# Antibody mutations against a Vallitalea acyl carrier protein

The target is an acyl carrier protein from Vallitalea: MENMEIEKKVISIVEDYLDDENIEINKESNLRVDTGINSMVLISMILKFEDTFMITIDDDDIPKMITVNDIVTYIGEKLN

The starting Fv, with its heavy (HC) and light (LC) chains each numbered sequentially: VH: EVKLQESGPSLVKPSQTLSLTCSVTGDSVTKQFWSWIRQFPGNRLEYMGFVDSDGTSVYNPSLKSRISITRDTSKNQYYLDLNSVTTEDTAVYYCANNNFDYWGQGTTVTVSS VL: DIELTQSPATLSVTPGNSVSISCRASQSVEDDYGVRLLFWYQQKSHESPRLLIKYASIRESGIPSRFSGSGSGTDFTLSINSVETEDLAVYFCQQDLVYPLTFGGGTKLEIK

This is the structural model for those sequences.
Amino acid sequence: MENMEIEKKVISIVEDYLDDENIEINKESNLRVDTGINSMVLISMILKFEDTFMITIDDDDIPKMITVNDIVTYIGEKLN
Amino acid sequence: EVKLQESGPSLVKPSQTLSLTCSVTGDSVTKQFWSWIRQFPGNRLEYMGFVDSDGTSVYNPSLKSRISITRDTSKNQYYLDLNSVTTEDTAVYYCANNNFDYWGQGTTVTVSS
Amino acid sequence: DIELTQSPATLSVTPGNSVSISCRASQSVEDDYGVRLLFWYQQKSHESPRLLIKYASIRESGIPSRFSGSGSGTDFTLSINSVETEDLAVYFCQQDLVYPLTFGGGTKLEIK
């Protein structure tokens, strides 16, 4: 799966968890500052990423996922 | 305005399952994340877990496999089940929304023989 | 889990005076962008907790300006300037950087 396709899916999932449809996100967006996502929403998103990409995300790696690009990079590494 | 109300038994015997209901008004239970929090004698607060907008639940690891949080979208309610209770589970139980800006008034559950 | 330690456990104050409540985290509750995932709650007798301060320093809507929050990293403070009798409560800090969310043990504010 190409990184551009991973990015599109990740952004789509993040947008599904946002209450404010006016928030625009890109791969540099911060999951907390730019979206207002809390730790509960983040954990649920992580579960959705695992299901969508058929991967396992280690709990110890979750704090390293600060931006959308961090997630895209992580998923790309897990798929290759 | 979101309103939450806890209901359930005030007395539960050791080894039984504690079962509580949170009734939500002013929003759909499918539109937010919904939490259970408890407060022990002496004020200590413990976050228990949540059910997300898709109906998936995530629990505090400290409660291990004893806890279950579920929901019923047709009744606009969500539930707490805590198995194998002991006197150490005596607490005030609160339901709360995603941002913790709305809480129920709390329900006192005593675990005693 | 991130442990939050509050001090003092009990604080007694004359109305009109100012107080500070400390919350110390076992590890930083600040992300790499400087967002401080630390929150303060007020709980009056026989009531549920009420959110006062979010992101360490931002007052929730409807909260009087005499309440303020400060701090960074592992050390945070809730300040109440010119305490009023209605401020009698237990105050809790709470972190949201790492799931599960955790609370401090509480600080009881008593009015002399």

All structures and binding effects here are model predictions, not experimental findings.

## HC D54E, HC V58I, LC V35D

In CDR-H2, HC Asp54 forms a salt bridge with target Lys48, and HC Val58 touches target Ile43. LC Val35 in CDR-L1 meets target Val33. (Residues without HC or LC are always the target's.) Introduced together, these mutations are a predicted improvement for binding, and the mutant becomes the working design.

HC Glu54 keeps the bridge, the larger HC Ile58 also reaches Leu47, and LC Asp35 adds a hydrogen bond to Asn30. Either gain could outweigh the lost bond from HC Asp52 to Ser44.

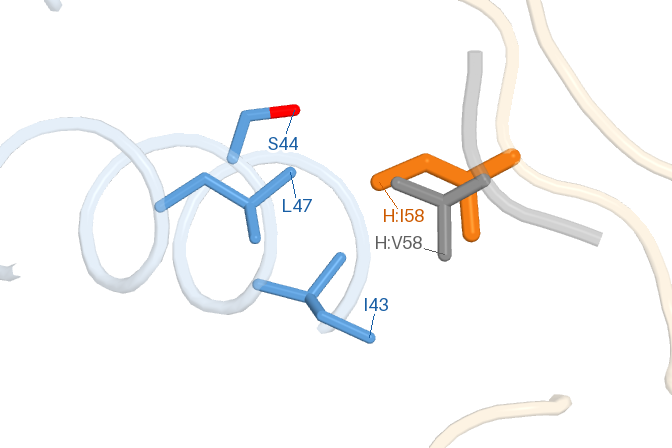
HC V58I beside Ile43, Ser44 and Leu47, with the old side chain gray, the new one orange and target residues blue. Each close-up shows one of several predicted models, with close polar atoms joined by dashes; the description keeps to bonds found in a majority of the models.

## LC D35Q, LC L37W

LC Asp35 bonds to Asn30, while nearby LC Leu37 rests against Arg32. The pair of mutations renders the binder less sticky in the model.

LC Gln35 loses the bond, and LC Trp37 finds no partner beyond Arg32. Neighboring contacts with Ile66 and Thr67 also go, so the added bulk may displace CDR-L1.

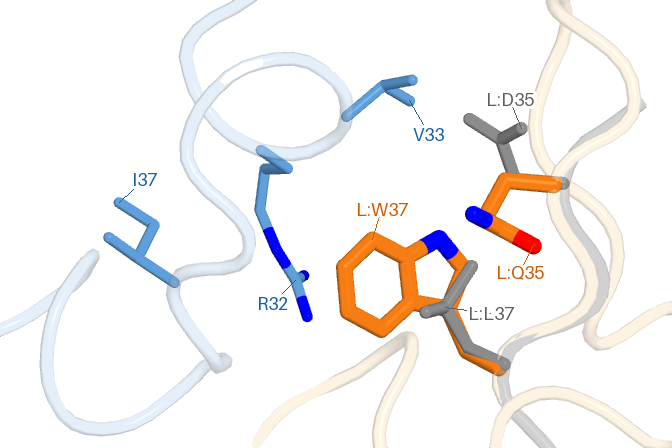
LC D35Q and L37W near Arg32, Val33 and Ile37, with the old binder superimposed on the new pose.

## HC S53H, LC L97Y

HC Ser53 in CDR-H2 has no stable partner, and LC Leu97 in CDR-L3 only grazes Arg32. Bearing both substitutions, the binder is predicted to bind more strongly, and both carry forward.

HC His53 hydrogen-bonds to the side chain and backbone of Asp16 and lies against Tyr17, while LC Tyr97 reaches Pro63. The HC Asp52 bond returns. These gains apparently offset HC Glu54 now sitting near the like-charged Asp16.

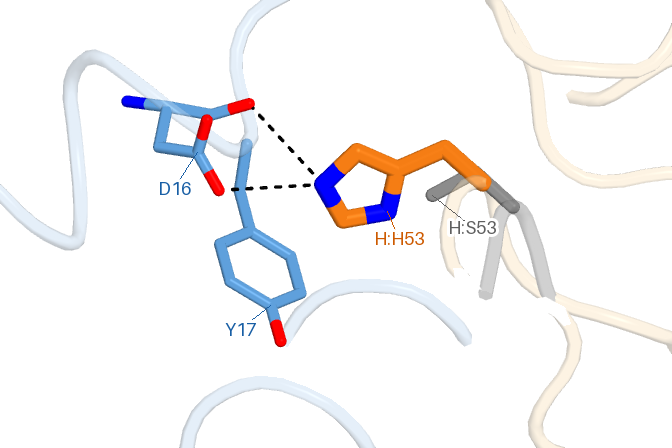
HC S53H with Asp16 and Tyr17.

## HC I58M, HC N98S, LC D31E, LC D32S

HC Ile58 covers Ile43 and Leu47, and HC Asn98 in CDR-H3 bonds to Asn38 through backbone and side chain. In CDR-L1, LC Asp31 contacts Ile66, which LC Asp32 skims. On the prediction, this mutant looks like a step backward.

The hydrophobic contacts survive, but HC Ser98 keeps only the backbone bond, and LC Tyr33 loses a bond to Asp70. No single cause stands out.

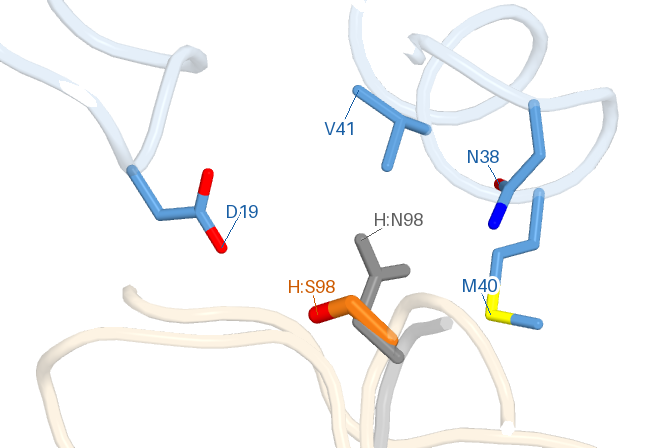
HC N98S among Asp19, Asn38, Met40 and Val41.

## HC D52T, LC D35I, LC Y99T

HC Asp52 bonds to Ser44 and LC Asp35 to Asn30. LC Tyr99 in CDR-L3 spans Ser39, Met40 and Ile43. For this variant, predicted binding strength shrinks sharply.

Both bonds disappear, and LC Thr99 merely brushes Ser39. HC Phe33 and HC Phe50 also lose contacts, suggesting looser packing along the Met40 helix.

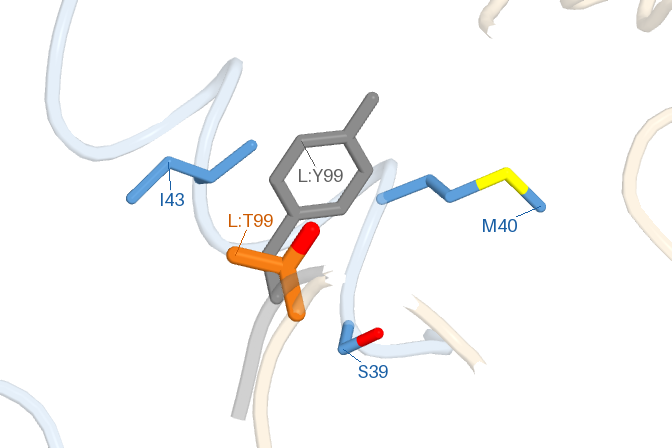
LC Y99T beside Ser39, Met40 and Ile43.

## HC F33L, LC Y33H, LC Y55N, LC Y97V

HC Phe33 in CDR-H1 touches Tyr17, Met40, Val41 and Ser44. LC Tyr33 meets Ile66, Thr67 and Asp70, LC Tyr55 in CDR-L2 meets Val33 and the Arg32 backbone, and LC Tyr97 meets Pro63. Computed affinity is lower than the working design's.

HC Leu33 retains only Met40 and Val41, and LC His33 only Ile66. LC Asn55 disengages, and LC Val97 misses Pro63. The smaller side chains probably leave too much surface uncovered.

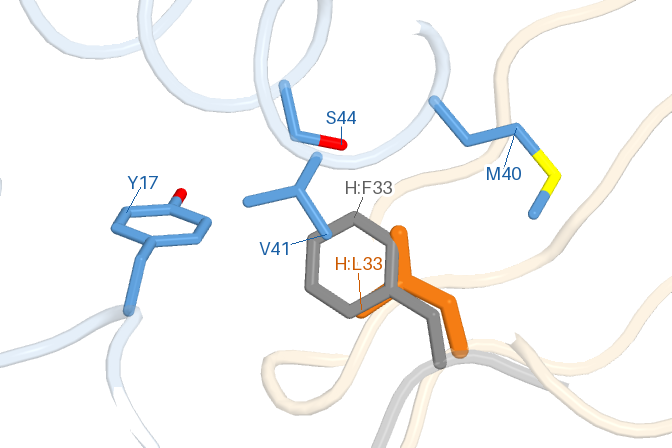
HC F33L with Tyr17, Met40, Val41 and Ser44.

## HC F50L, HC I58D

HC Phe50 in CDR-H2 lies across Met40, Ile43 and Ser44, and HC Ile58 covers Ile43 and Leu47. Introduced into this binder, the mutations are a major predicted setback.

HC Leu50 reaches only Met40, and HC Asp58 makes only glancing contacts. A carboxylate is likely a poor match for this hydrophobic helix face.

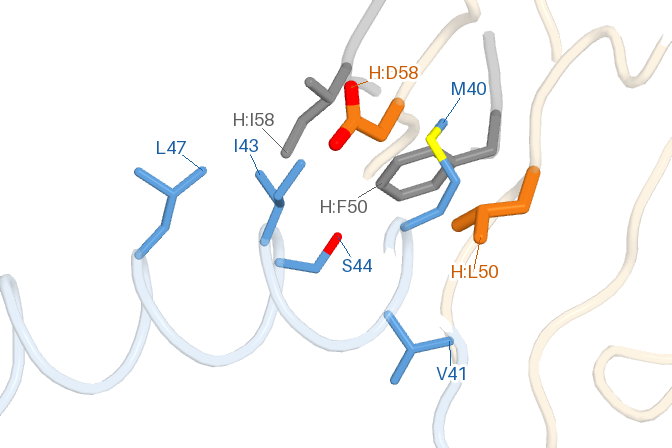
HC F50L and I58D facing Met40, Val41, Ile43, Ser44 and Leu47.

## LC D35E, LC Y55F, LC Y99R

LC Asp35 bonds to Asn30, LC Tyr55 bonds to the Arg32 backbone, and LC Tyr99 covers Ser39, Met40 and Ile43. These mutations make the modelled binder far less sticky.

Both bonds vanish, and HC Phe100 leaves Met40. LC Arg99 keeps the tyrosine's partners, but placing a charge against hydrophobic side chains may be costly.

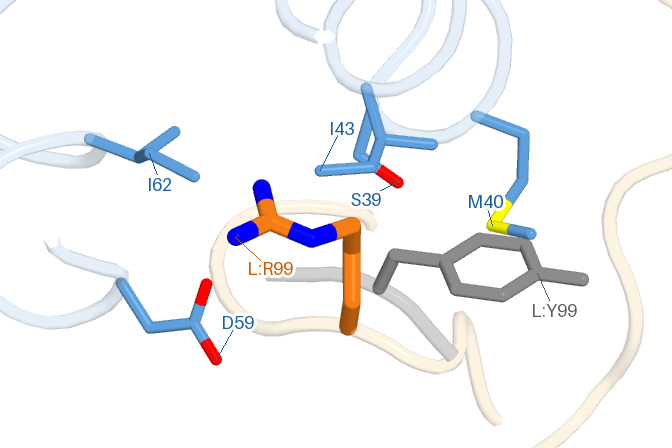
LC Y99R with Ser39, Met40, Ile43, Asp59 and Ile62.

## LC D31Q, LC Y33F

Both LC Asp31 and LC Tyr33 contact Ile66, and the tyrosine also touches Thr67 and bonds to Asp70. With these substitutions, the binder is predicted to bind with about the same strength, so the working design stays.

Both replacements keep only Ile66, and LC Tyr55 loses its Arg32 bond. The two tyrosine hydrogen bonds therefore seem dispensable.

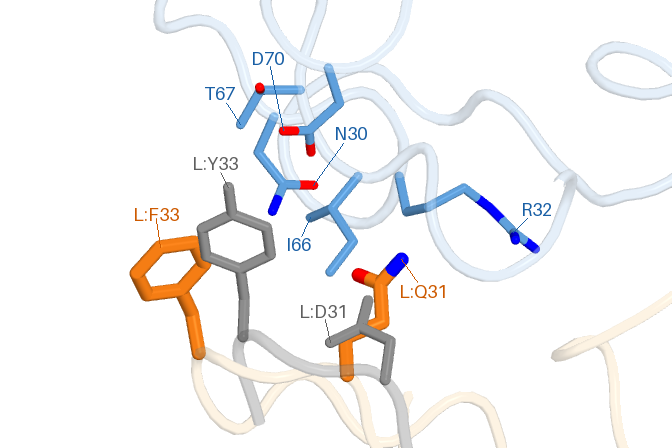
LC Y33F and D31Q near Asn30, Arg32, Ile66, Thr67 and Asp70.

## HC Q32R, HC N98S, LC E60M

HC Gln32 in CDR-H1 grazes Asp19, HC Asn98 bonds twice to Asn38, and LC Glu60 in CDR-L2 has no regular partner. In the model, this mutant looks like a wash and is not adopted.

HC Arg32 forms a salt bridge with Asp19, HC Ser98 trades one Asn38 bond for contact with Met40, and LC Met60 remains unengaged. Gains and losses may cancel.

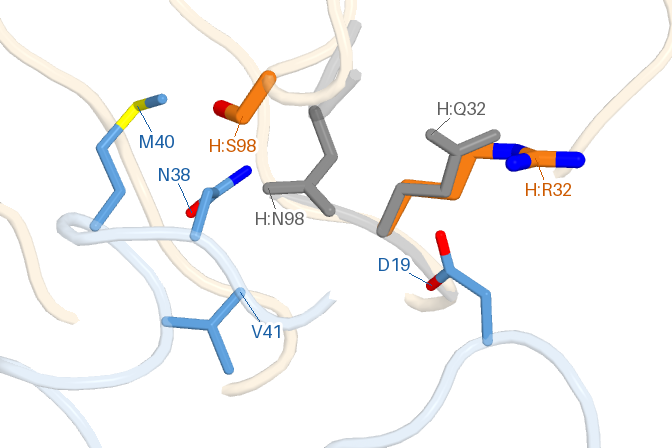
HC N98S and Q32R with Asp19, Asn38, Met40 and Val41.

## HC F50W, HC N98W

HC Phe50 covers Met40, Ile43 and Ser44, while HC Asn98 holds Asn38. For the double tryptophan variant, computed binding strength falls steeply.

HC Trp50 gains Val41 and a Ser44 bond but loses Ile43. HC Trp98 spreads over Asp19, Gly36 to Asn38, and Val41. Yet HC Phe33 leaves Met40 and HC Asp52 loses its bond, so the large rings probably crowd their neighbors.

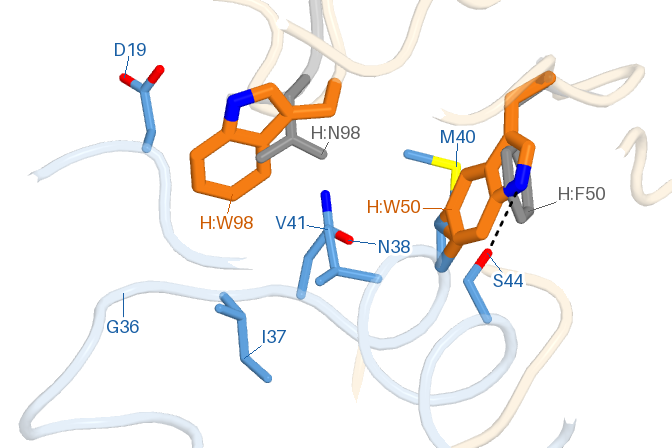
HC N98W and F50W among Asp19, Gly36, Ile37, Asn38, Met40, Val41 and Ser44.

## HC I58V, LC Y99I

HC Ile58 and LC Tyr99 share Ile43, with the former also reaching Leu47 and the latter Ser39 and Met40. Predicted affinity is much lower than the working design's.

HC Val58 loses Leu47, and LC Ile99 retains only Ser39. Both are hydrophobic, so reach and shape evidently matter too.

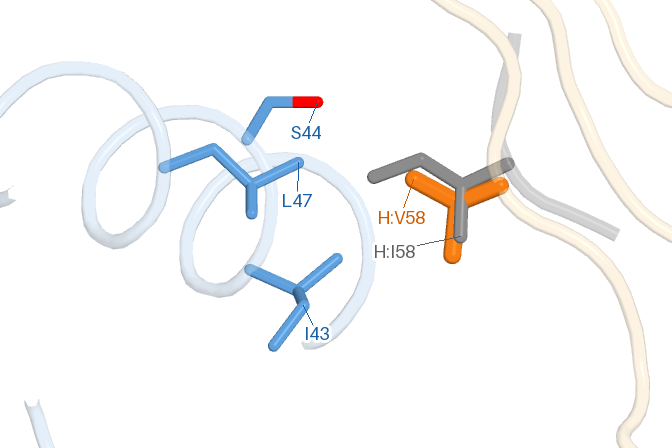
HC I58V beside Ile43, Ser44 and Leu47.

## LC D31P, LC D96T, LC Y99H

LC Asp96 in CDR-L3 forms a salt bridge with Arg32, touches Asn38, and bonds to the side chain and backbone of Ser39. LC Asp31 meets Ile66, and LC Tyr99 spans Ser39, Met40 and Ile43. Together, the mutations are a large setback for predicted binding.

LC Thr96 bonds to Ser39 only through its own backbone, LC His99 keeps only Ile43, and LC Pro31 disengages. Dismantling the carboxylate's network is one plausible cause.

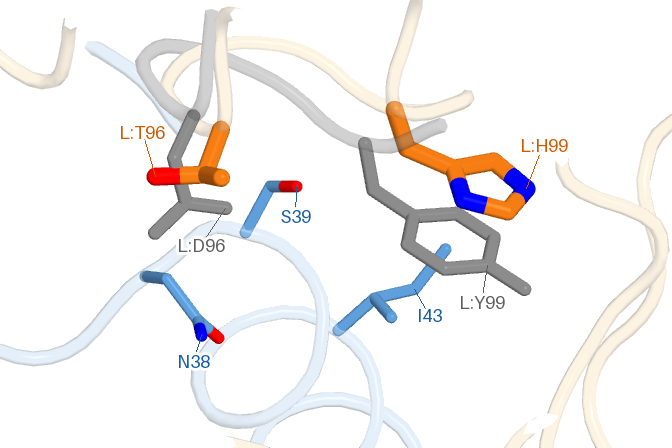
LC D96T and Y99H near Asn38, Ser39 and Ile43, with the old binder superimposed on the new pose.

## HC N98Y, LC D35V, LC D96S

HC Asn98 bonds to Asn38, LC Asp35 to Asn30, and LC Asp96 to Arg32 and Ser39. The mutations leave the binder much less sticky in the prediction.

HC Tyr98 exchanges its bonds for contact with Met40, LC Val35 loses Asn30, and LC Ser96 keeps only backbone bonds to Ser39. Removing three polar anchors together probably explains the drop.

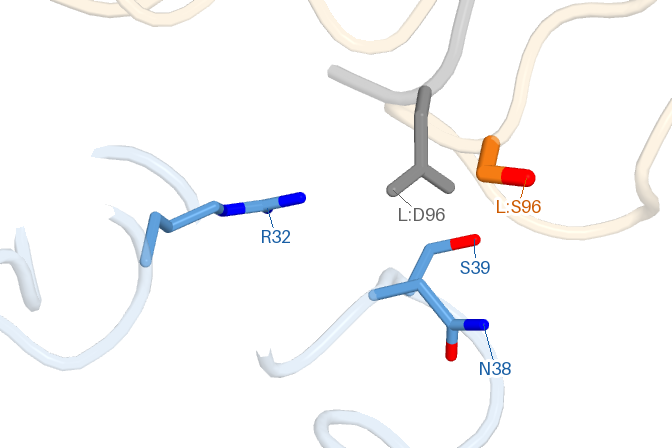
LC D96S with Arg32, Asn38 and Ser39.

## HC F100L, LC D31N, LC Y99F, LC L101V

HC Phe100 in CDR-H3 touches Met40, and LC Asp31 touches Ile66. In CDR-L3, LC Tyr99 covers Ser39, Met40 and Ile43, while LC Leu101 skims Ser39. Bearing these substitutions, the binder is expected to bind more strongly, and it becomes the working design.

HC Leu100 and LC Asn31 keep their partners, LC Phe99 retains Met40 and Ile43, and LC Val101 now meets Met40. A better fit around that methionine may be responsible, though no mutation is isolated.

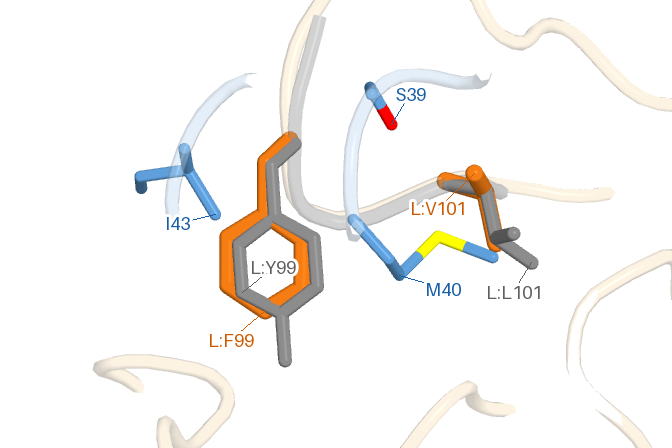
LC Y99F and L101V around Ser39, Met40 and Ile43.

## HC K31H, HC F33R, LC N31S, LC F99N

In CDR-H1, HC Lys31 grazes Asp19, and HC Phe33 contacts Tyr17, Met40, Val41 and Ser44. LC Asn31 meets Ile66, and LC Phe99 meets Met40 and Ile43. As modelled, this mutant looks like a step back.

HC Arg33 bridges to Asp19 and bonds to the Tyr17 backbone, but it leaves Met40, as does HC Leu100. HC His31 disengages, while both LC replacements keep their partners. The new polar contacts apparently cannot replace aromatic packing.

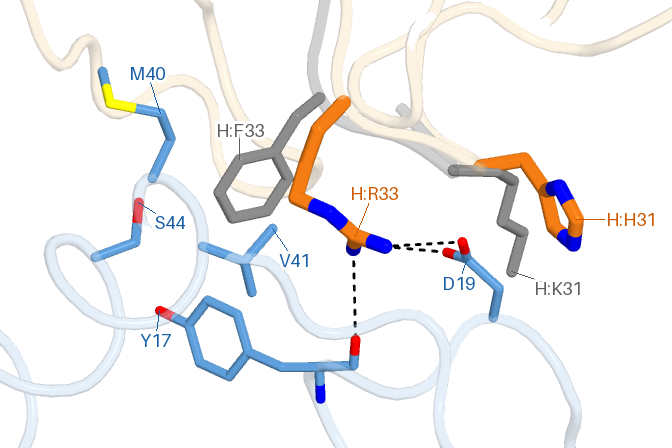
HC F33R and K31H with Tyr17, Asp19, Met40, Val41 and Ser44.

## HC Q32A, HC F50M, LC D32Q, LC D96N

HC Gln32 and LC Asp32 lightly touch Asp19 and Ile66, respectively. HC Phe50 covers Met40, Ile43 and Ser44, and LC Asp96 holds Arg32 and Ser39. For this variant, predicted binding weakens.

HC Ala32 disengages, while LC Gln32 settles against Ile66. Neutral LC Asn96 preserves the hydrogen bonds but not the salt bridge, and HC Met50 keeps only Met40. Either of those losses could explain the result.

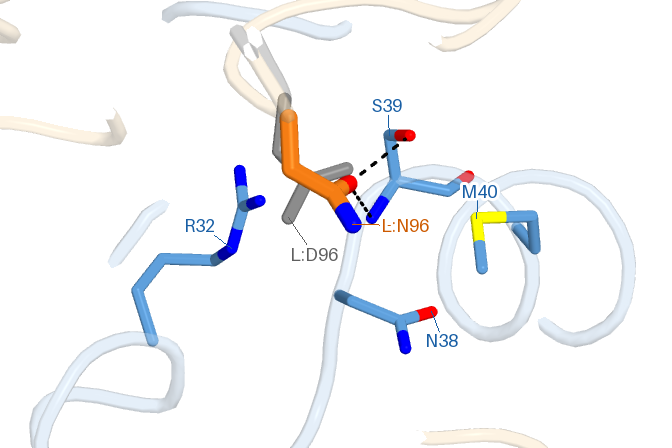
LC D96N with Arg32, Asn38, Ser39 and Met40.

## LC Y33L, LC Y97F, LC F99V

LC Tyr33 contacts Ile66, Thr67 and Asp70, LC Tyr97 contacts Pro63, and LC Phe99 contacts Met40 and Ile43. Modelled affinity is lower than the working design's.

LC Leu33 keeps only Ile66, and LC Phe97 still meets Pro63. LC Val99 touches Ser39 and Ile43, but it and LC Val101 both lose Met40, the likelier cost.

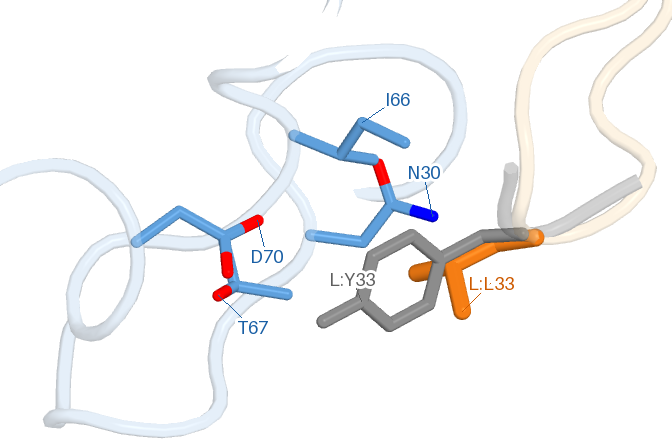
LC Y33L near Asn30, Ile66, Thr67 and Asp70.

## The final design and what the target wants

The best design carries HC S53H, D54E, V58I and F100L with LC D31N, V35D, L97Y, Y99F and L101V. It has a confidently modelled interface and is predicted to bind far better than the starting Fv.

Its sequence: VH: EVKLQESGPSLVKPSQTLSLTCSVTGDSVTKQFWSWIRQFPGNRLEYMGFVDHEGTSIYNPSLKSRISITRDTSKNQYYLDLNSVTTEDTAVYYCANNNLDYWGQGTTVTVSS VL: DIELTQSPATLSVTPGNSVSISCRASQSVENDYGDRLLFWYQQKSHESPRLLIKYASIRESGIPSRFSGSGSGTDFTLSINSVETEDLAVYFCQQDYVFPVTFGGGTKLEIK

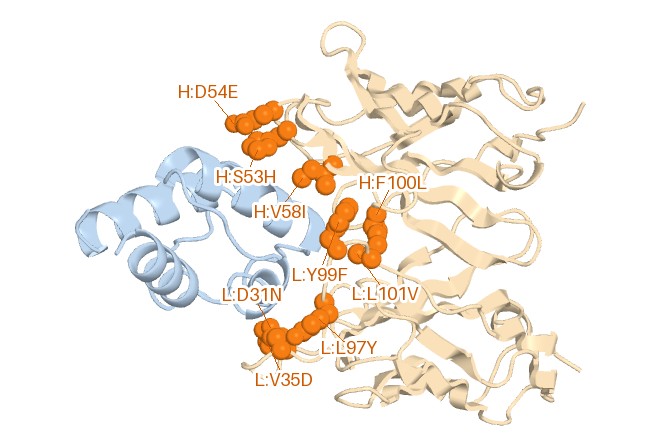
The final complex, with the target pale blue, the binder pale orange and side chains that differ from the start as orange spheres.

Because every mutant combines changes, individual preferences are inferences. The predictions favor a hydrophobic enclosure around Met40 and Ile43, built from HC Phe33, HC Phe50, framework HC Tyr47 and LC Phe99, with HC Leu100 and LC Val101 filling in. HC Ile58 extends it to Leu47.

Around that core, they favor LC Asp96 for Arg32 and Ser39, LC Asp35 for Asn30, HC Asp52 for Ser44, HC His53 for Asp16 and an acid at HC 54 for Lys48. A small polar residue at HC 98 suits Asn38. At the edges, aromatic rings at LC 33 and LC 97 suit Ile66 and Pro63, and the LC Tyr33 hydroxyl appears optional.

The predictions argue against shrinking the core aromatics, placing charges on the hydrophobic face, adding bulky rings at HC 98 or tryptophan at HC 50, and removing the LC Asp96 carboxylate. Extra contacts do not appear to pay when they disturb the packing around Met40.